The target was the copper chaperone PCu(A)C from Sphingomonas, possibly a single domain of it.

Target sequence: MGVRRMRRFSMIVTVAALSACTPAGTLSADNAWVRLPAVAGQPGAAYFTVQGGATADTLLAVSSRAALKAELHENMKGEHGMMSMAPLKDVAVPAGGKLAFAPGGRHVMLFSIGPAVKPGQTVPLQLSFASGKTLQLDAKVVGAGDPAPGS

Starting minibinder: QEYTLFELFEKYGKDNIPQLQYLFNKLVEKGDPKEAEKKAKEFLKEAKVDKKKAKELLKAFMKSFREEVKKR

The predicted pose of the binder on its target:
């Protein structure tokens, strides 16, 4: 900027001073995927990770237009070497915390996944929270015998 | 070195635990061992479980199935 221009077009555009108070974090989610059922007529399973925002929240429900019903569940180790699958009414999301839905832990059972849903496609998931917030994720679809995405 | 059904599946078929657990529970509710064996074989084939491991898993599945049906 050594050129003496009489334009007075000093690029003194102070545009960046508009957001002095930004929240520490934003409720978000990523890494969504669905495993299709191995046996016809059985449910599939959906997974994702939620990152908590500045305030605590609660995940109340998951839905998808690609399935007729969705239920929150978790696998639990039971007595005598059995595992159980227990329904979850809701799941706490701590402020700034991480809530994982992953194989062997929490998952979403997706019932009656539409027959047009194939491995390699995506399906939408909508996450609904007690705060009234919603998140929409595009979940990668894999078949029953396929590796998990990113593995 | 005895492993339960779900310990074996955790080692060899972890990504399908929710679907396996759901199927197992429904089959125990019906209590039909021929149906249970048929559906378990179908599950293992479609989940692409290795043939040697599938044989071991099927044996454990049917043992656990019979034990759970007996409790009802």
């Amino acid at each position: 900027m050594g050129v003496r221009r009489m334009r007075r077009f000093s690029m003194i555009v102070t545009v960046a001073a508009l957001s002095a108070c930004t929240p520490a974090g934003t409720l978000s989610a990523d890494n969504a995927w669905v495993r299709l059922p191995a046996v016809a007529g059985q449910p599939g399973a959906a997974y994702f990770t939620v990152q908590g925002g500045a305030t605590a929240d609660t995940l109340l429900a998951v839905s998808s237009r690609a399935a007729l019903k969705a239920e929150l569940h978790e696998n639990m180790k039971g007595e005598h070497g059995m595992m159980s699958m227990a329904p979850l009414k809701d799941v706490a999301v701590p402020a700034g915390g991480k809530l994982a839905f992953a194989p062997g832990g929490r998952h979403v059972m997706l019932f009656s996944i539409g027959p047009a849903v194939k491995p390699g496609q995506t399906v939408p998931l909508q996450l609904s929270f007690a705060s009234g917030k919603t998140l929409q994720l595009d979940a990668k679809v894999v078949g029953a015998g396929d590796p998990a995405p990113g593995s | 070195q005895e492993y339960t059904l779900f310990e074996l599946f955790e080692k060899y078929g972890k990504d399908n635990i929710p679907q396996l657990q759901y199927l197992f529970n429904k089959l125990v509710e019906k209590g039909d061992p021929k149906e249970a064996e048929k559906k378990a074989k179908e599950f293992l084939k479609e989940a692409k479980v290795d043939k040697k491991k599938a044989k071991e898993l099927l044996k454990a599945f049917m043992k656990s199935f019979r034990e759970e049906v007996k409790k009802r």

All structures and binding outcomes described here were computed, and none was measured.

## Variant 1

The starting design, as the first parent, received D15→Q, E46→W and E68→I. The binder's loop residue D15 had formed a salt bridge and a backbone hydrogen bond with target R35. E46 (helix 3) had rested on target A38, and E68 (helix 4) had grazed target M82. Modelled against the target, the variant showed a large loss in affinity. No reliable complex emerged, so the lost charge pairing and the bulky tryptophan were both plausible causes.

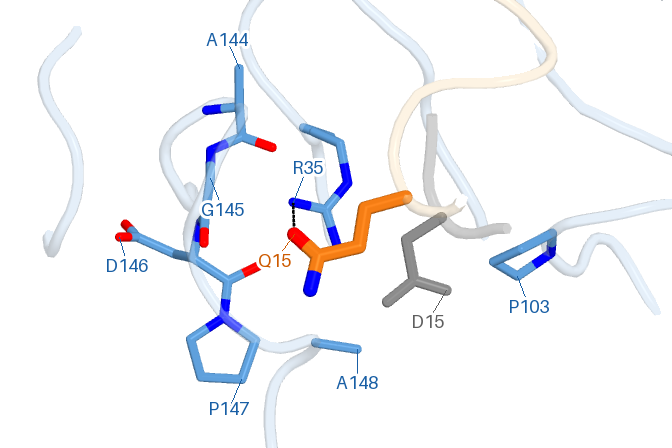
D15→Q near target R35, G145 and D146, with the old side chain gray, the new one orange and target residues blue. The close-ups each come from a single predicted structure, whose polar contacts are dashed; the text counts only contacts that most of the models share.

## Variant 2

D15→R reversed the charge paired with target R35. It came with Q21→E (helix 2) and E42→K (helix 3), whose original residues had touched target S84 and V39, respectively. This variant was predicted to bind worse than the parent. R15 reached the backbone of target G145 and D146 but placed a positive charge beside R35, and binder K48 lost its salt bridge to D146. E21 hydrogen-bonded to target N75, while K42 stayed on V39. Less favorable electrostatics may have outweighed the new bonds.

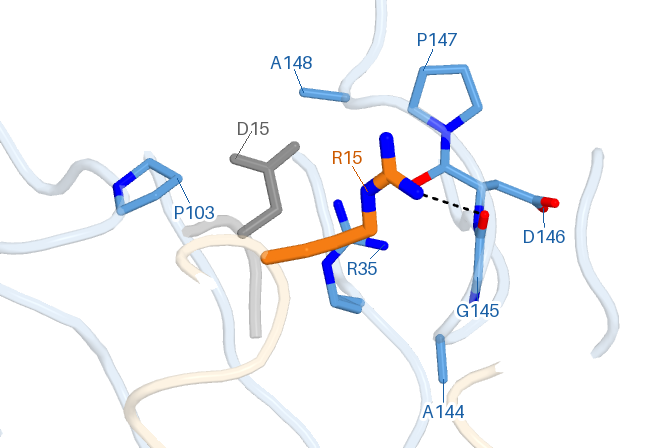
D15→R beside target R35, G145 and D146.

## Variant 3

Q19→A removed a helix 2 side chain that had hydrogen-bonded to the backbone of target R35. A47→S altered a helix 3 residue in light contact with target A38, A144 and G145. After these changes, expected affinity fell far below the parent's, and the binder could not be placed with confidence. Alanine cannot supply a side-chain hydrogen bond, although the serine may also have contributed.

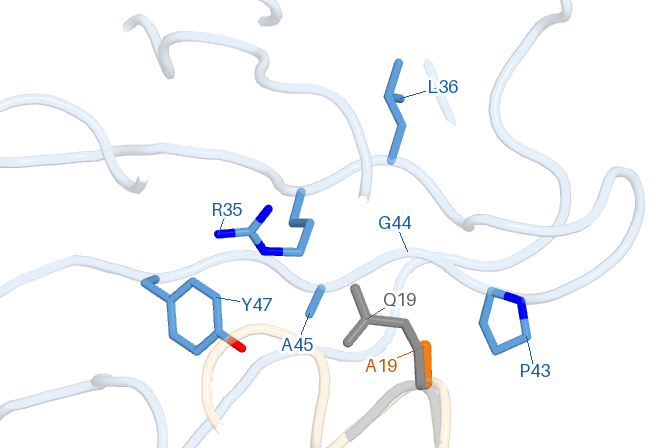
Q19→A near target R35, L36, G44 and A45.

## Variant 4

D15→I replaced the acidic partner of target R35, and Q21→R replaced the glutamine lying against target S84. When both were introduced into the parent, predicted binding was greatly weakened. The model gave no dependable arrangement of the chains. Isoleucine could not pair with an arginine, and R21 may have been ill suited to the nearby target methionines.

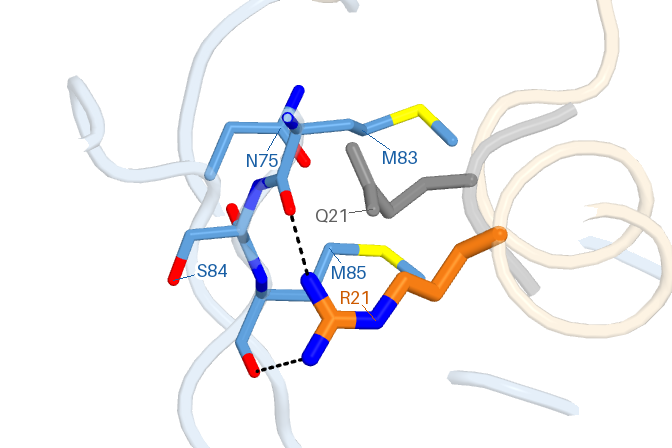
Q21→R near target N75, M83, S84 and M85.

## Variant 5

P18→K and F24→Y, both in helix 2, were combined with A47→S. Binder P18 had lain against target H107, while F24 had skimmed target M82 and A47 had brushed target A38, A144 and G145. In the prediction, the variant behaved as a severely compromised binder. K18 kept the H107 contact and hydrogen-bonded to target N75, Y24 made no lasting contact, and S47 remained peripheral. These contacts did not explain so large a loss.

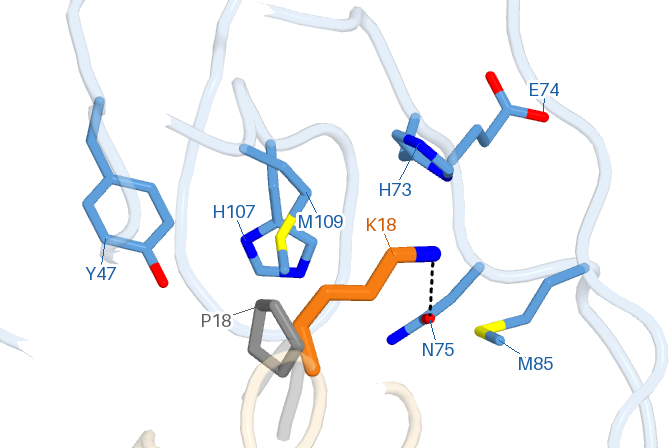
P18→K near target N75, H107 and M109.

## Variant 6

This variant carried D15→M, N16→E and Q21→V. In the parent, D15 had paired with target R35, its loop neighbor N16 had hydrogen-bonded to the backbone of target A144, and Q21 had touched target S84. The computed result was a large loss in affinity. M15 disengaged, while E16 took up a salt bridge with R35 and a hydrogen bond to target Y47. V21 covered target M83, S84 and M85. Moving the acid one position along apparently could not replace the original loop interactions.

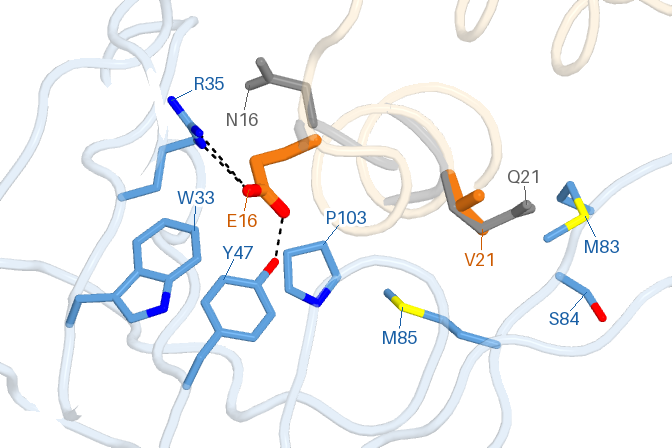
N16→E and Q21→V with target R35, Y47, M83, S84 and M85.

## Variant 7

Y22→L shortened a helix 2 residue that had spanned target Q42, P43, M85, M109 and F111. K48→R exchanged a loop lysine that had touched target G145 and formed a salt bridge with D146. The variant was expected to bind worse. R48 preserved both interactions, whereas L22 no longer reached Q42 or F111. Leucine probably covered this largely hydrophobic patch less fully than the aromatic ring had.

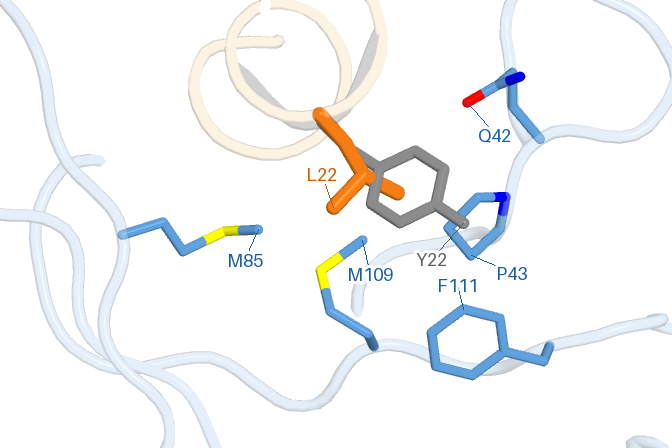
Y22→L against target Q42, P43, M85, M109 and F111.

## Variant 8

Three tyrosines were introduced through T4→Y, D15→Y and F43→Y. T4, near the binder's N-terminus, had hydrogen-bonded to the backbone of target G81. D15 had engaged target R35, and F43 (helix 3) had rested on target A38 and V39. After these changes, predicted affinity lay far below the parent's. No trustworthy complex was obtained. The acid at position 15 was again missing, but the added bulk elsewhere could also have mattered.

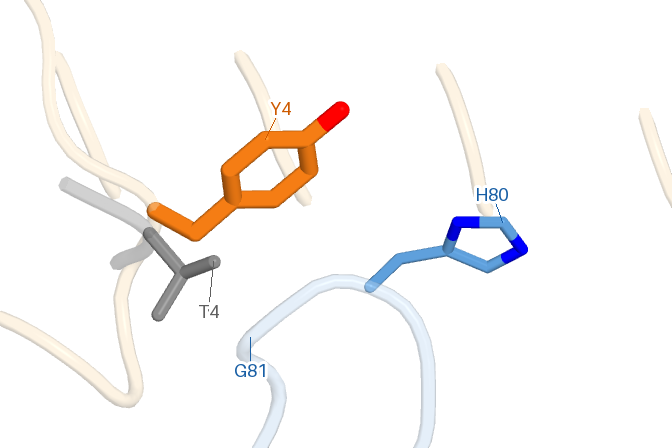
T4→Y beside target H80 and G81.

## Variant 9

F24→W, A47→L and E68→K altered three marginal contacts. Binder F24 and E68 had grazed target M82, and A47 had lain just within reach of target A38, A144 and G145. With these changes in the parent, modelled binding was essentially unchanged. W24 settled on M82 and L47 on A144, but binder Y22 lost target M85 and K48 lost target G145. Gains at the rim may have been offset by these losses, and the parent was retained.

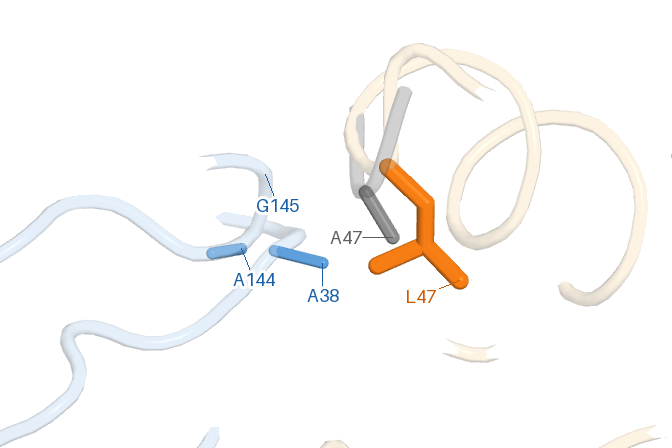
A47→L near target A38, A144 and G145.

## Variant 10

Q21→Y enlarged the residue on target S84. It was accompanied by K14→E in the loop and K39→S in helix 3, where the lysines had brushed target P103 and V39, respectively. The variant behaved in the model as a binder equivalent to the parent. Y21 extended across target M83, S84 and M85, S39 stayed marginal, and E14 made no persistent contact. Binder Y22 lost M85, perhaps cancelling the broader coverage. The starting design remained the parent.

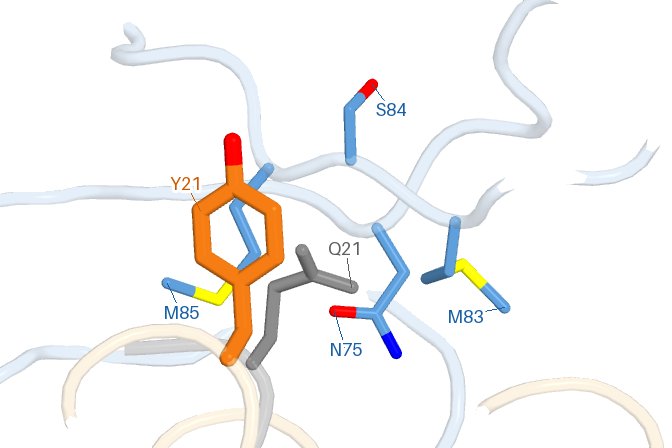
Q21→Y near target M83, S84 and M85.

## Variant 11

Q21→I and K39→L placed aliphatic side chains where the binder had touched target S84 and grazed target V39, respectively. Modelled against the target, the variant showed a gain in affinity and became the new parent. I21 lay across target M83, S84 and M85, binder F6 gained target M82, and L39 remained peripheral. A hydrophobic side chain plausibly suited this methionine-rich strand. However, valine and tyrosine had reached the same residues in variants that did not improve, so the contacts alone could not assign the gain to I21.

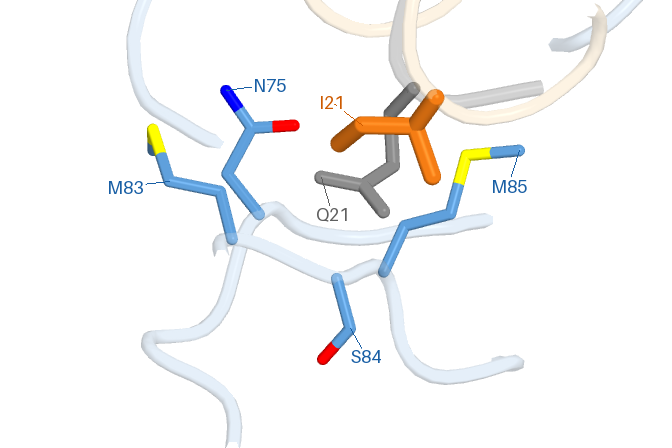
Q21→I near target M83, S84 and M85.

## Variant 12

The new parent received F6→L, L23→Q and E46→D. F6 (helix 1) had rested on target M82 and M83, and L23 (helix 2) on target Q42. E46 had touched target A38 and shared a backbone hydrogen bond with target G145. This variant was predicted to bind far worse, and its placement was uncertain. Each change reduced nonpolar surface at an existing contact, which may have loosened the interface at several points.

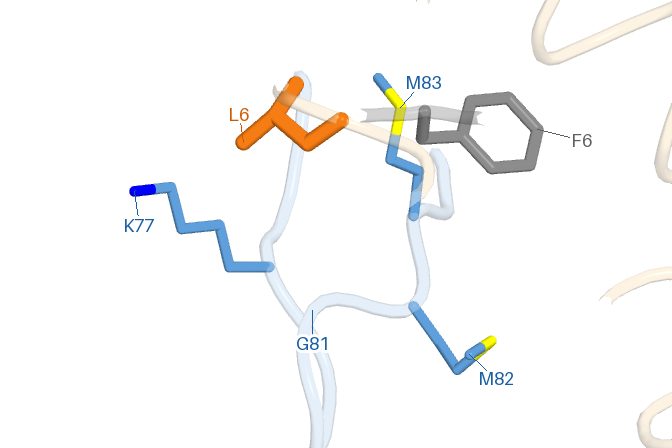
F6→L near target M82 and M83.

## Variant 13

Q19→H replaced a glutamine that, in this parent, only skimmed target R35, L36, P43, G44 and A45. E46→Q neutralized the residue beside target A38 and G145. After these changes, computed affinity was on a par with that of the parent, which was kept. H19 hydrogen-bonded to the backbone of R35 and A45 and pressed against R35, P37 and G44 of the target, while Q46 preserved the glutamate's contacts. The closer fit brought no evident benefit, for reasons the contacts did not reveal.

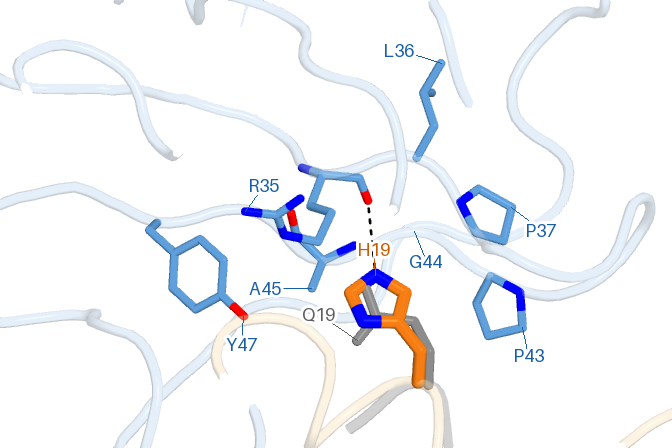
Q19→H among target R35, P37, G44 and A45.

## Variant 14

N16→W, Y22→P and E42→M were made together. N16 had bonded to the backbone of target A144, Y22 had covered the target patch from Q42 and P43 to M85, M109 and F111, and E42 had touched target V39. When the changes were introduced, predicted binding was greatly weakened. P22 retained only M85, and W16 and M42 made only glancing contacts. Proline removed the aromatic surface and may also have distorted helix 2.

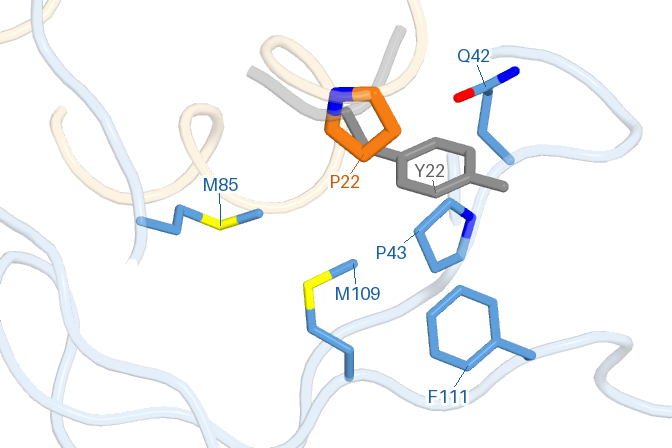
Y22→P near target P43, M85, M109 and F111.

## Variant 15

L23→K and A47→K added positive charges where the binder had touched target Q42 and brushed target A38, A144 and G145, respectively. In the prediction, the variant behaved as a badly compromised binder, with no convincing bound arrangement. Long, charged side chains may have been difficult to accommodate in place of the nonpolar ones, although neither was tested alone.

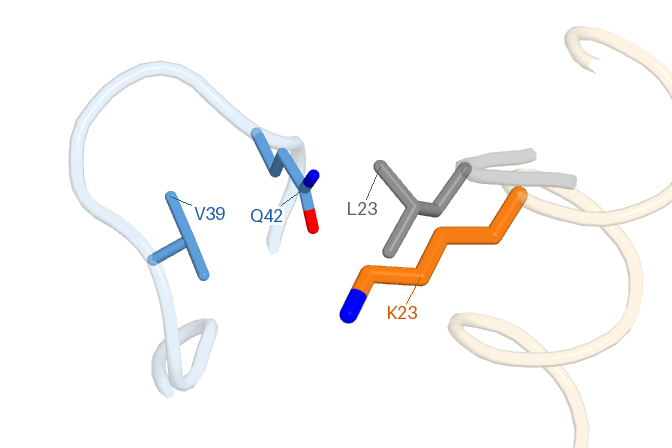
L23→K beside target V39 and Q42.

## Variant 16

Q19→H returned, this time with E42→I and K53→H. Binder Q19 had loosely faced the target around R35 and A45, E42 had touched target V39, and K53 (helix 4) had made no lasting contact. The computed result was a gain in affinity, and this variant became the parent. H19 again bonded to the backbone of R35 and A45, and now also rested on A45. I42 grazed target A38 and V39, while H53 stayed clear. Because Q19→H had brought no gain alongside E46→Q, the improvement could be credited only to the combination.

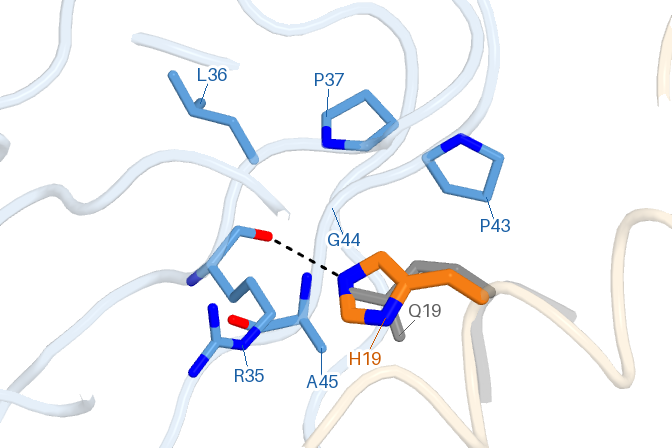
Q19→H among target R35, P37, G44 and A45.

## Variant 17

D50→E, in a loop, and L57→I, in helix 4, were conservative changes to binder residues without persistent target contacts. The variant was expected to bind about as well as the parent, which was retained. Neither new side chain engaged the target, consistent with these positions lying outside the interface.

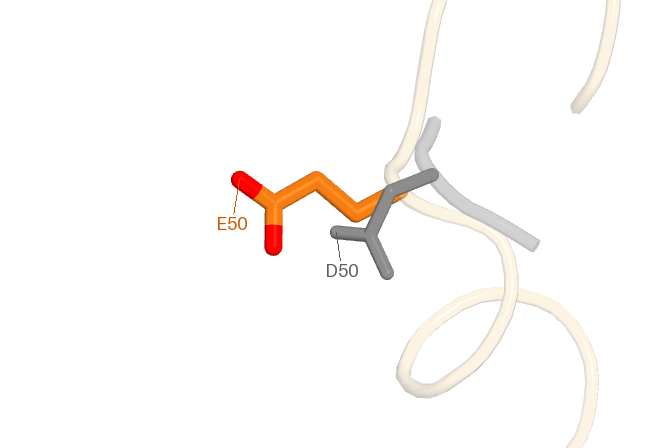
D50→E, with no target residue close enough to be drawn.

## Variant 18

T4→A was paired with Y22→P. In this parent, T4 had only brushed target G81, whereas Y22 had covered target Q42, P43, M109 and F111. After these changes, predicted affinity dropped far below the parent's. A4 made no lasting contact and P22 touched only target M85. Binder I17 also lost target M83, and H19 exchanged its bond to target A45 for one to P43. Given the marginal role of T4 and the similar result of variant 14, proline was the likelier cause.

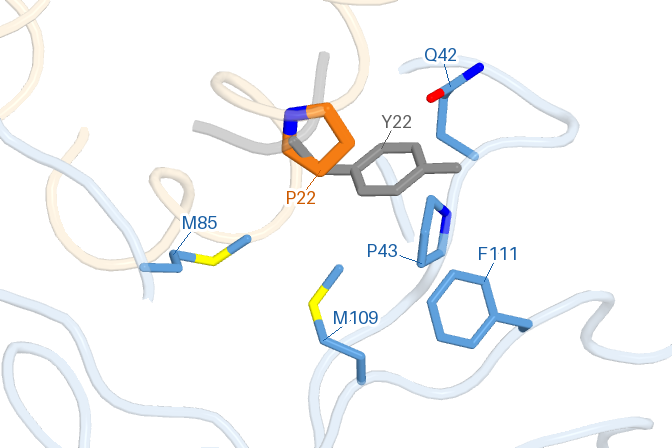
Y22→P near target Q42, P43, M109 and F111.

## The final design and the target's preferences

Variant 16 was the best design overall, carrying Q19→H, Q21→I, K39→L, E42→I and K53→H. Its interface was modelled with confidence, and it was predicted to bind far better than the starting design.

Final sequence: QEYTLFELFEKYGKDNIPHLIYLFNKLVEKGDPKEAEKLAKIFLKEAKVDKKHAKELLKAFMKSFREEVKKR

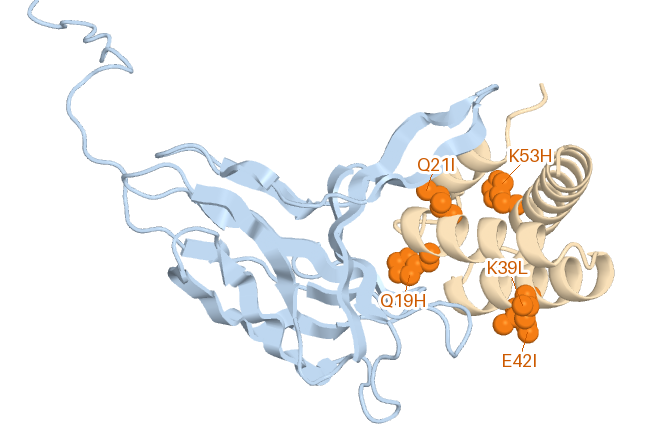
The final complex, with the target pale blue, the binder pale orange and the side chains that differ from the start as orange spheres.

The predictions favored an interface centered on the binder's helix 2 and the preceding loop, although no change was tested alone. The loop was best left with aspartate at position 15, near target R35, and asparagine at 16, bonded to the backbone of target A144. In helix 2, the favored arrangement had P18 against target H107, H19 bonded to the backbone of target R35 and A45, and hydrophobic I21 across target M83 to M85. Aromatic Y22 covered target Q42, P43, M109 and F111, with L23 also on Q42.

Around this center, binder F6, I17 and F24 supplied nonpolar surface for target M82 and M83, and F43 did so for target A38 and V39. Position 46 kept its backbone bond to target G145 as either glutamate or glutamine, and a basic residue at 48 paired with target D146.

The predictions disfavored every variant that replaced D15, put leucine or proline at 22, or made position 23 polar or charged. Variants with alanine at 19, a charge at 21, or serine or lysine at 47 also fared poorly. Additional contacts at the rim did not reliably raise predicted affinity, and the gains came in variants that preserved the central contacts while placing a hydrophobic residue beside the target's methionine-rich strand or near its V39.